The target was a DUF4258 domain-containing protein from Rhodospirillales.

Target sequence: MRLSVPAARKIIRQAAADTARVSFTLHALRRMRQRKITRRQVMQCLQQGVITEEPAPDRHGNWACRVERLVAGDPTSVAVVIEGDGSLIVITAFAGSDNVPLR

Starting binder: MESDEERFRREMRERYAARTEELSARLSPDARRLFRRFEESARRIVADPSLSIAEVLYRALMVLDRRAEEEGFSDDAIDLLLMVAFPFILELSQ

Modelled complex:
């Protein structure tokens, strides 16, 4: 049973439309504060971004991947876990760290 | 013989691996030394069969983040370290 990139994208977009289905770790909230990344930017990234790593499974029915939205003024990368019930855990967020700042 | 889906997945993996190599190449010598010490911690965390991938990622990335802050790395350098660490942890967990 493999979660394809298109399937993960659909699940993430659907979950991100309902804030009750998206939780944030304390580490994620701390990084967002330090990097001045808003919850709105994270949710927009989850809804509109591109999956940049093939979803990786664990033995508990969860999948980890990263979503990026490189829009001028709002570059955001989000490390996320898709739980078995389709809800999301935001593990951390990044403001940009390639040769050109993520936009 | 190779399906369109299989080709798409392989091309995506190659693209992501190349991106990770680019990010890793940007690590300073001090960041590389920190990452090497972190690798041992990550292997220990990943080896715990009771942890979900979310718990593994949370613990491992938090360890790296905290050590990098203690050693005085900038926020940009920490982002880079965490971005390199994420696929590394996923690879270890497979």
């Amino acid at each position: 049973m493999r979660l394809s990139v298109p399937a993960a994208r659909k699940i993430i977009r659907q979950a991100a439309a309902d804030t009750a289905r998206v939780s944030f770790t304390l580490h994620a909230l701390r990084r967002m504060r330090q990097r001045k990344i808003t919850r709105r930017q994270v949710m927009q990234c989850l809804q509109q971004g591109v999956i940049t790593e093939e979803p990786a499974p664990d033995r508990h029915g969860n999948w980890a991947c990263r979503v990026e939205r490189l829009v001028a003024g709002d570059p955001t990368s989000v490390a996320v876990v898709i739980e078995g019930d389709g809800s999301l855990i935001v593990i951390t967020a990044f403001a940009g760290s390639d040769n050109v700042p993520l936009r | 013989m190779e399906s369109d889906e299989e080709r798409f997945r392989r091309e995506m993996r190659e693209r992501y691996a190349a991106r990770t190599e680019e990010l890793s190449a940007r690590l300073s010598p001090d960041a590389r030394r920190l990452f090497r010490r972190f690798e041992e911690s990550a292997r220990r965390i990943v080896a715990d069969p009771s942890l979900s991938i979310a718990e593994v990622l949370y613990r491992a990335l938090m360890v790296l983040d905290r050590r990098a802050e203690e050693e005085g790395f900038s926020d940009d350098a920490i982002d880079l370290l965490l971005m390199v660490a994420f696929p590394f942890i996923l690879e270890l967990s497979q």

Nothing was measured; all structures and outcomes described here were computed predictions.

## Trial 1: Leu51Arg and Met83Phe

For the Leu51Arg, Met83Phe variant, predicted binding persisted essentially unchanged, and the starting design remained the running best. Binder loop residue 51 only grazed target His60 either way. In helix 4, Phe83 kept methionine's contact with target Phe94 and added packing and a backbone hydrogen bond to target Arg66, without net benefit.

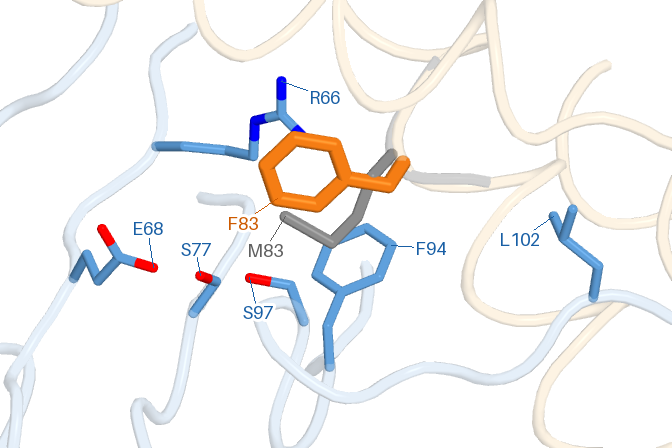
Met83Phe, with the old side chain gray, the new one orange, and target residues including Arg66 and Phe94 blue. Only one of the repeated predictions is pictured each time, with dashes for its possible hydrogen bonds; the text counts only contacts that most of the models share.

## Trial 2: Tyr16Ser and Ala54Arg

With Tyr16Ser and Ala54Arg engineered in, the binder was predicted to be a comparable partner, and neither was kept. In helix 1, serine replaced tyrosine's packing along target residues 52–54 with a hydrogen bond to target Glu53. In helix 3, Arg54 gained a salt bridge to target Glu83, possibly offsetting the lost packing.

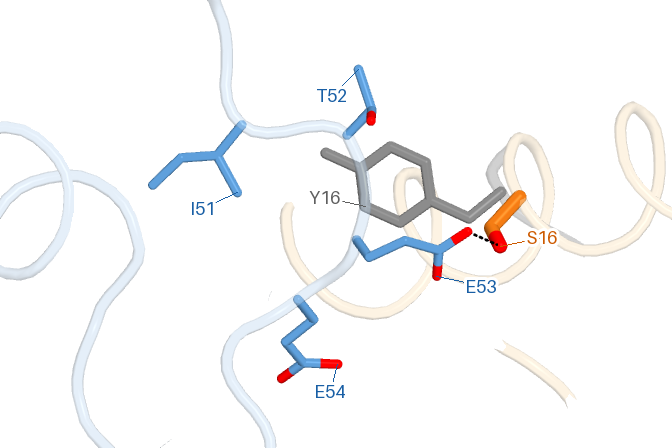
Tyr16Ser beside target Thr52, Glu53 and Glu54.

## Trial 3: Ser52Thr and Leu82Phe

The prediction classed the Ser52Thr, Leu82Phe mutant as affinity-neutral, and it was set aside. Binder loop residue Thr52 met target His60 more fully than serine had, while Phe82 in helix 4 reached target Arg31 as well as Phe94. However, binder Asp65 lost its salt bridge to that arginine.

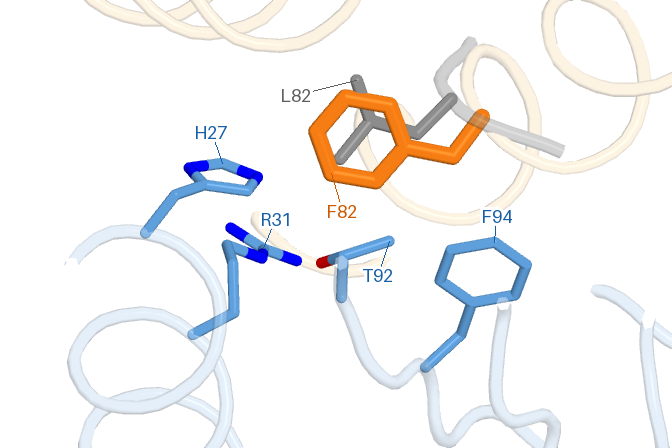
Leu82Phe among target His27, Arg31, Thr92 and Phe94.

## Trial 4: Leu57Phe

The Leu57Phe variant's predicted binding fell far below the running best. In helix 3, the ring retained leucine's contact with target Ile91 and added target Ala64, but helix 4 lost contacts with target Arg31, Arg35 and Phe94. The extra bulk may have disturbed the neighbouring helix's fit, and leucine stayed.

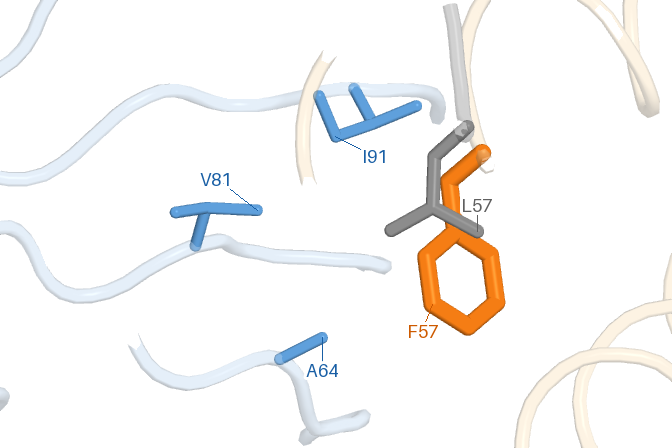
Leu57Phe near target Ala64, Val81 and Ile91.

## Trial 5: Leu51Asn and Phe86Lys

For the Leu51Asn, Phe86Lys variant, modelled binding deteriorated sharply, and both were dropped. The binder could not be placed reliably, leaving its new contacts unknown. Its Leu51 had been peripheral, whereas Phe86 in helix 4 had covered target Glu53, Ala64, Cys65, Arg66 and Ala79. Putting a charge on this partly nonpolar patch was the likelier cause, though it was not tested alone.

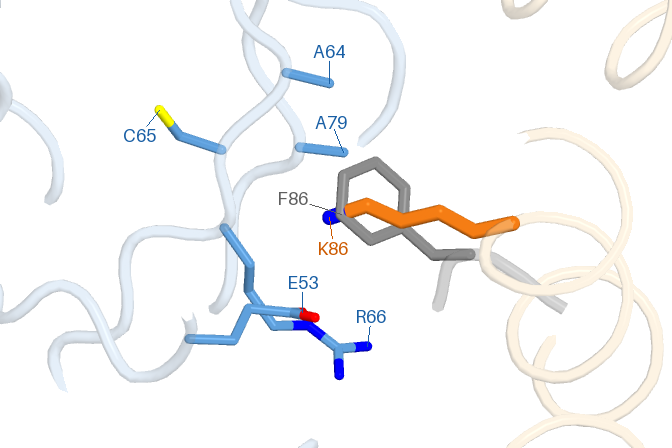
Phe86Lys with target Ala64, Cys65, Arg66 and Ala79.

## Trial 6: Asp75Asn

Introducing Asp75Asn was predicted to leave the target an equivalent partner, so aspartate stayed. The neutral amide in helix 4 still lay against target Arg35, but the salt bridge disappeared, as did a backbone hydrogen bond to target Arg31. Binder Asp76 and Asp79 perhaps supplied enough negative charge.

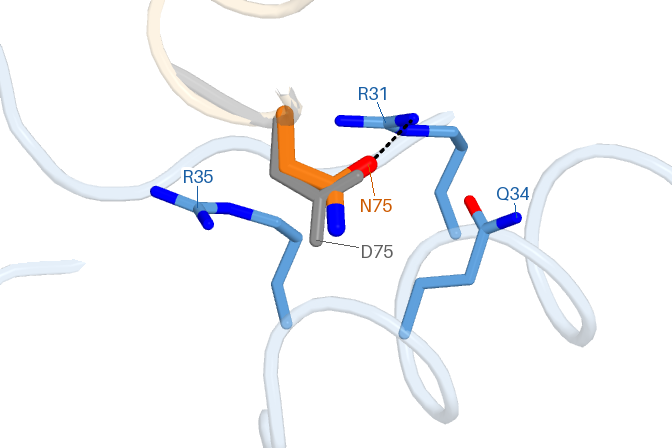
Asp75Asn beside target Arg31, Gln34 and Arg35.

## Trial 7: Ile78Val

The Ile78Val mutant was computed to be affinity-neutral and was not retained. Although one carbon smaller, valine in helix 4 still rested against target Arg31, suggesting that this contact did not need isoleucine's full length.

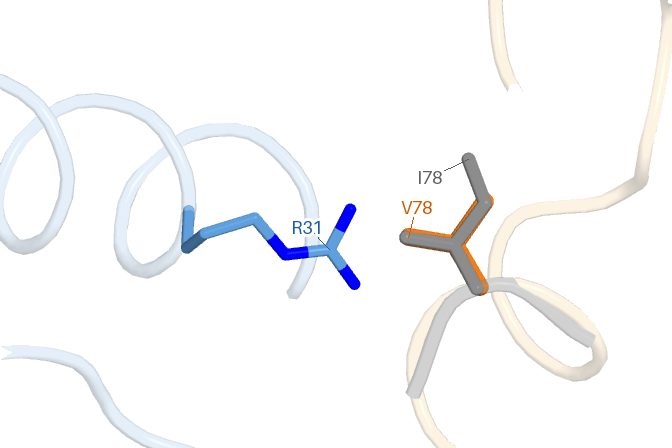
Ile78Val next to target Arg31.

## Trial 8: Tyr16Ile and Leu80Ile

The Tyr16Ile, Leu80Ile variant's predicted binding paralleled the running best without replacing it. Binder Ile16 held target Thr52 and Glu53 but released Glu54, which binder Met12 picked up. Position 80 in helix 4 made no lasting target contact with either side chain.

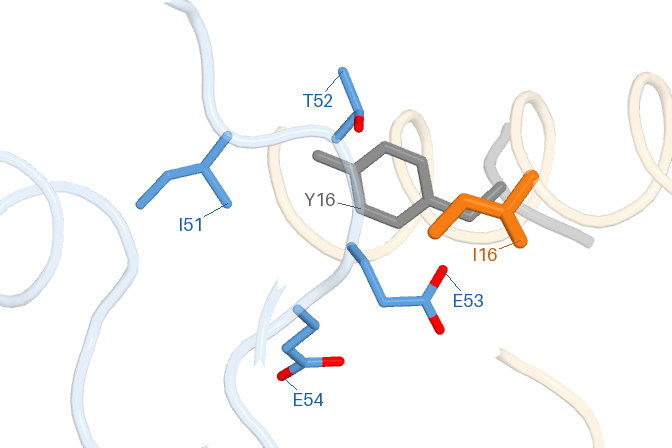
Tyr16Ile alongside target Thr52, Glu53 and Glu54.

## Trial 9: Arg26Gly

For the Arg26Gly variant, predicted binding improved, making it the running best. Arginine in helix 1 had touched target Asp98 and hydrogen-bonded to its backbone; glycine did neither. Earlier in that helix, Phe8 and Met12 gained packing against target Arg2 and Ala56, respectively, and binder Arg15 formed a salt bridge with target Glu54. Other contacts lapsed, including binder Arg19's pairing with target Glu68. Releasing the tether may have let the helix settle more favorably.

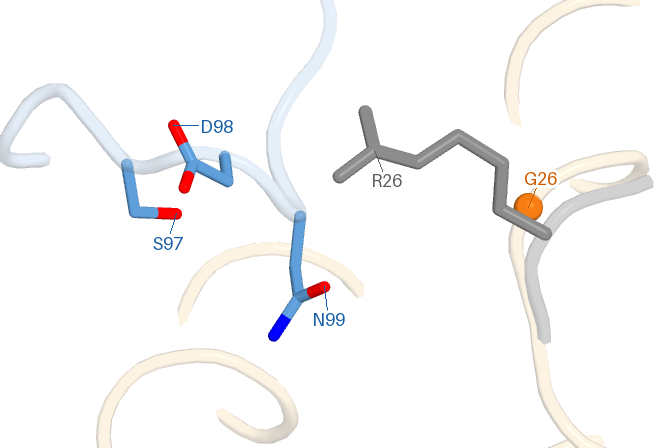
Arg26Gly near target Ser97, Asp98 and Asn99.

## Trial 10: Leu80Ser

With Leu80Ser added, the binder was expected to be about as tight a partner, and the change was not kept. Binder Leu80 had only brushed target Asn99 and Pro101, so serine's lack of contact apparently cost little.

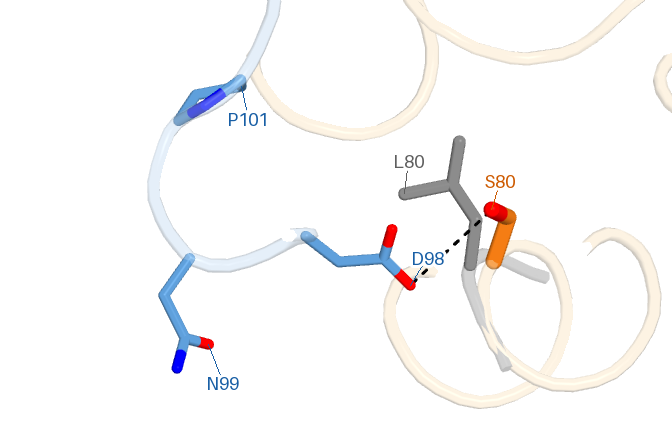
Leu80Ser near target Asp98, Asn99 and Pro101.

## Trial 11: Tyr58Phe

The Tyr58Phe mutant's predicted classification was affinity-neutral, and tyrosine stayed. Either ring in helix 3 sat against target Thr25 and His27, implying that the hydroxyl contributed little.

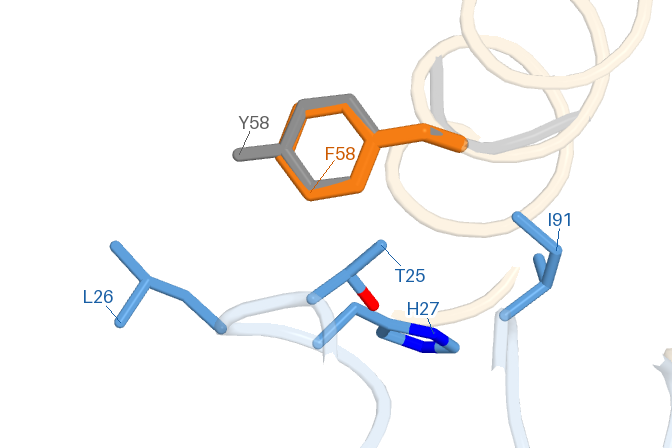
Tyr58Phe beside target Thr25 and His27.

## Trial 12: Arg15Lys and Asp76Tyr

The Arg15Lys, Asp76Tyr variant underperformed the running best in predicted binding and was discarded. Despite keeping the charge, binder Lys15 lost the salt bridge to target Glu54. In helix 4, Tyr76 exchanged a salt bridge with target Arg35 for packing against target Ser97. Either lost pairing could have contributed, as could the reduced packing along helix 1.

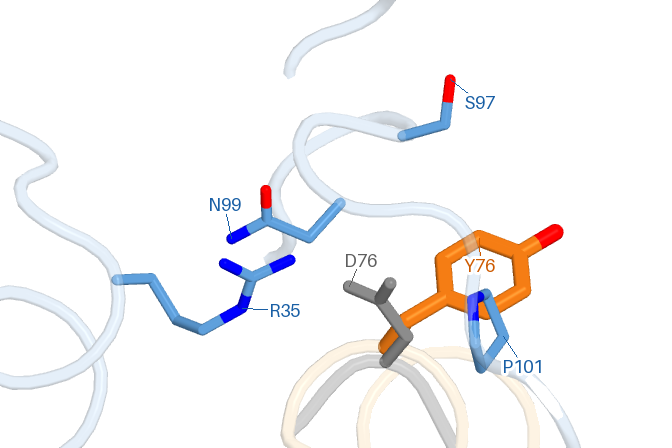
Asp76Tyr with target Arg35 and Ser97.

## Trial 13: Phe8Tyr and Phe86Tyr

For the Phe8Tyr, Phe86Tyr variant, computed binding deteriorated, so both phenylalanines stayed. Binder Tyr8 let go of target Arg2. Binder Tyr86 hydrogen-bonded to the backbone of target Cys65 but no longer covered target Ala64. Hydroxyl groups can be costly to bury, although the loss could not be assigned to either change.

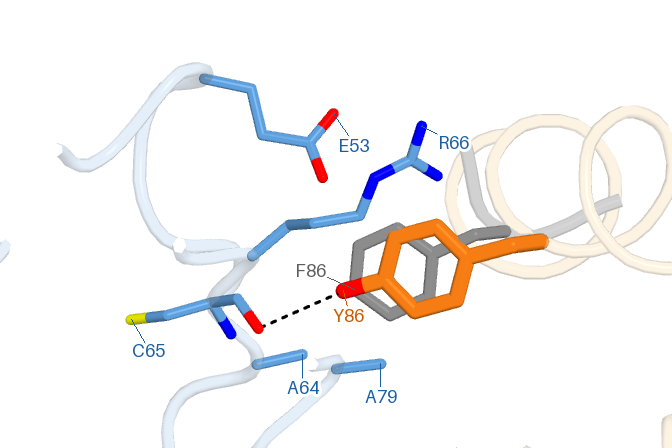
Phe86Tyr among target Ala64, Cys65, Arg66 and Ala79.

## Trial 14: Ser52Leu

Building in Ser52Leu gave the target an essentially unchanged partner in the prediction, and serine was retained. Leucine in the binder's loop leaned on target His60, which serine had only skimmed, but neighbouring binder Ile53 lost contact with target Ala64, perhaps cancelling any gain.

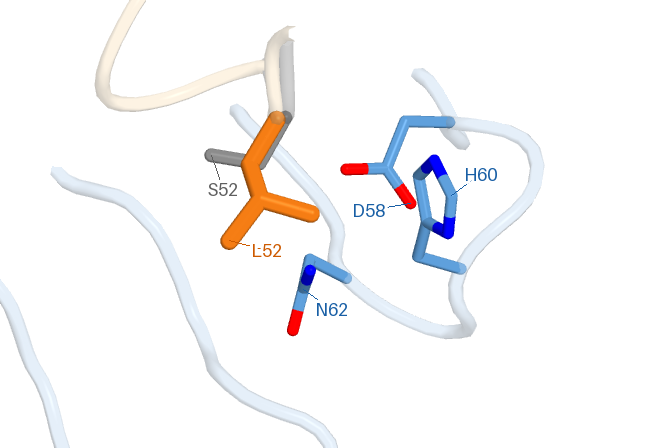
Ser52Leu beside target Asp58, His60 and Asn62.

## Trial 15: Ala54Lys and Phe86Ser

The Ala54Lys, Phe86Ser mutant was predicted to be strongly affinity-reducing and was dropped. The binder shifted, with residue 54 moving from target Val81 to Ile89, and its Ser86 held none of the ring's contacts. Since a long, positive residue at 54 had been tolerated in trial 2, losing Phe86 seemed the likelier cause, though it was not isolated.

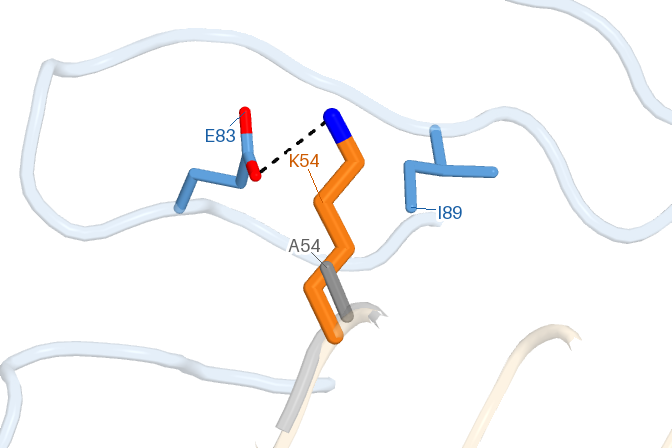
Ala54Lys near target Glu83 and Ile89, with the old binder laid onto the new pose.

## Trial 16: Glu69Phe

The Glu69Phe variant's modelled binding roughly matched the running best, which stood. Glutamate in helix 3 had formed a salt bridge with target Arg30 and a hydrogen bond with target Gln34. Phenylalanine made no stable contact, suggesting that those interactions were dispensable.

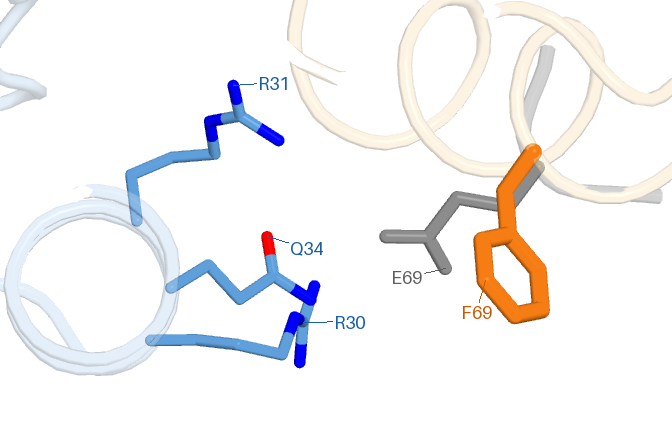
Glu69Phe near target Arg30, Arg31 and Gln34.

## Trial 17: Arg15Ser and Ile78Phe

For the Arg15Ser, Ile78Phe variant, predicted binding stayed about level, and neither change was adopted. Binder Phe78 preserved the packing against target Arg31. Binder Ser15 lost the salt bridge to target Glu54, but binder Glu11 gained one with target Arg2, which may have compensated.

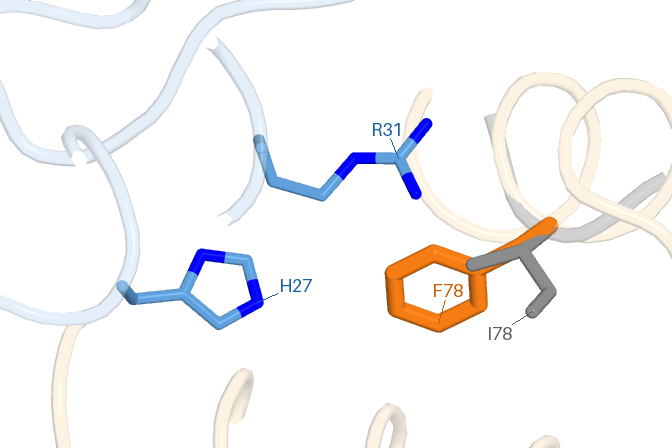
Ile78Phe beside target His27 and Arg31.

## Trial 18: Met62Glu and Leu82Glu

With Met62Glu and Leu82Glu engineered in, the binder was predicted to be a tighter partner and became the running best. In helix 3, Glu62 kept methionine's packing against target His27 and added a hydrogen bond to it and a salt bridge to target Arg30. In helix 4, Glu82 still touched target Phe94 while gaining hydrogen bonds to target His27 and Thr92 and a salt bridge to target Arg31. Glutamate apparently suited this basic patch by adding charge while preserving packing, but neither change could be credited alone.

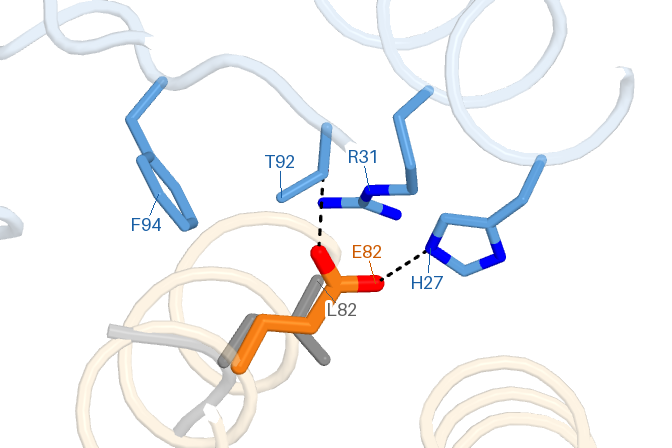
Leu82Glu among target His27, Arg31, Thr92 and Phe94.

## What the predictions favored

The best design overall carried Arg26Gly, Met62Glu and Leu82Glu, and its interface was modelled with confidence.

Final binder: MESDEERFRREMRERYAARTEELSAGLSPDARRLFRRFEESARRIVADPSLSIAEVLYRALEVLDRRAEEEGFSDDAIDLLEMVAFPFILELSQ

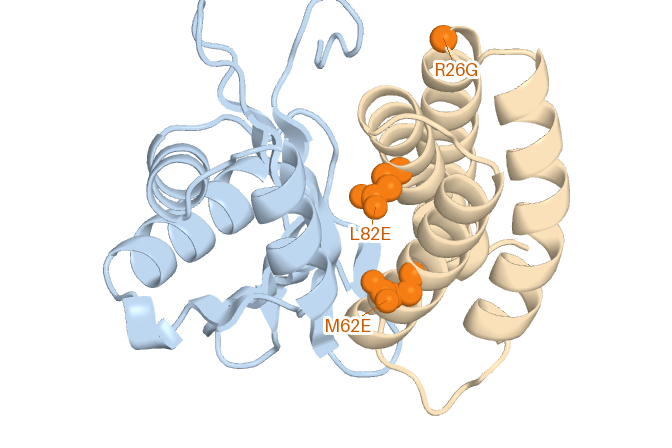
The final complex, with the target pale blue, the binder pale orange, and side chains differing from the start as orange spheres.

Against the target's strands, the predictions favored nonpolar binder residues: Phe86 over target Ala64, Cys65, Arg66 and Ala79, and Leu57 against target Ile91, with binder Ile53 and Leu90 alongside but never varied. Against target His27, Arg30, Arg31 and Arg35, they favored acidic side chains, with binder Glu62 and Glu82 joining Asp76 and Asp79. Glycine was preferred to arginine at binder position 26, while positions 16, 52, 58, 69, 75, 78 and 80 tolerated the substitutions tried.

The predictions argued most strongly against enlarging binder Leu57 to phenylalanine or replacing Phe86 with lysine or serine. Even tyrosine at 86 appeared in a variant with weaker predicted binding, although that position was always changed alongside another. Combining Arg15Lys with Asp76Tyr was also disfavored, and extra packing alone brought no predicted gain.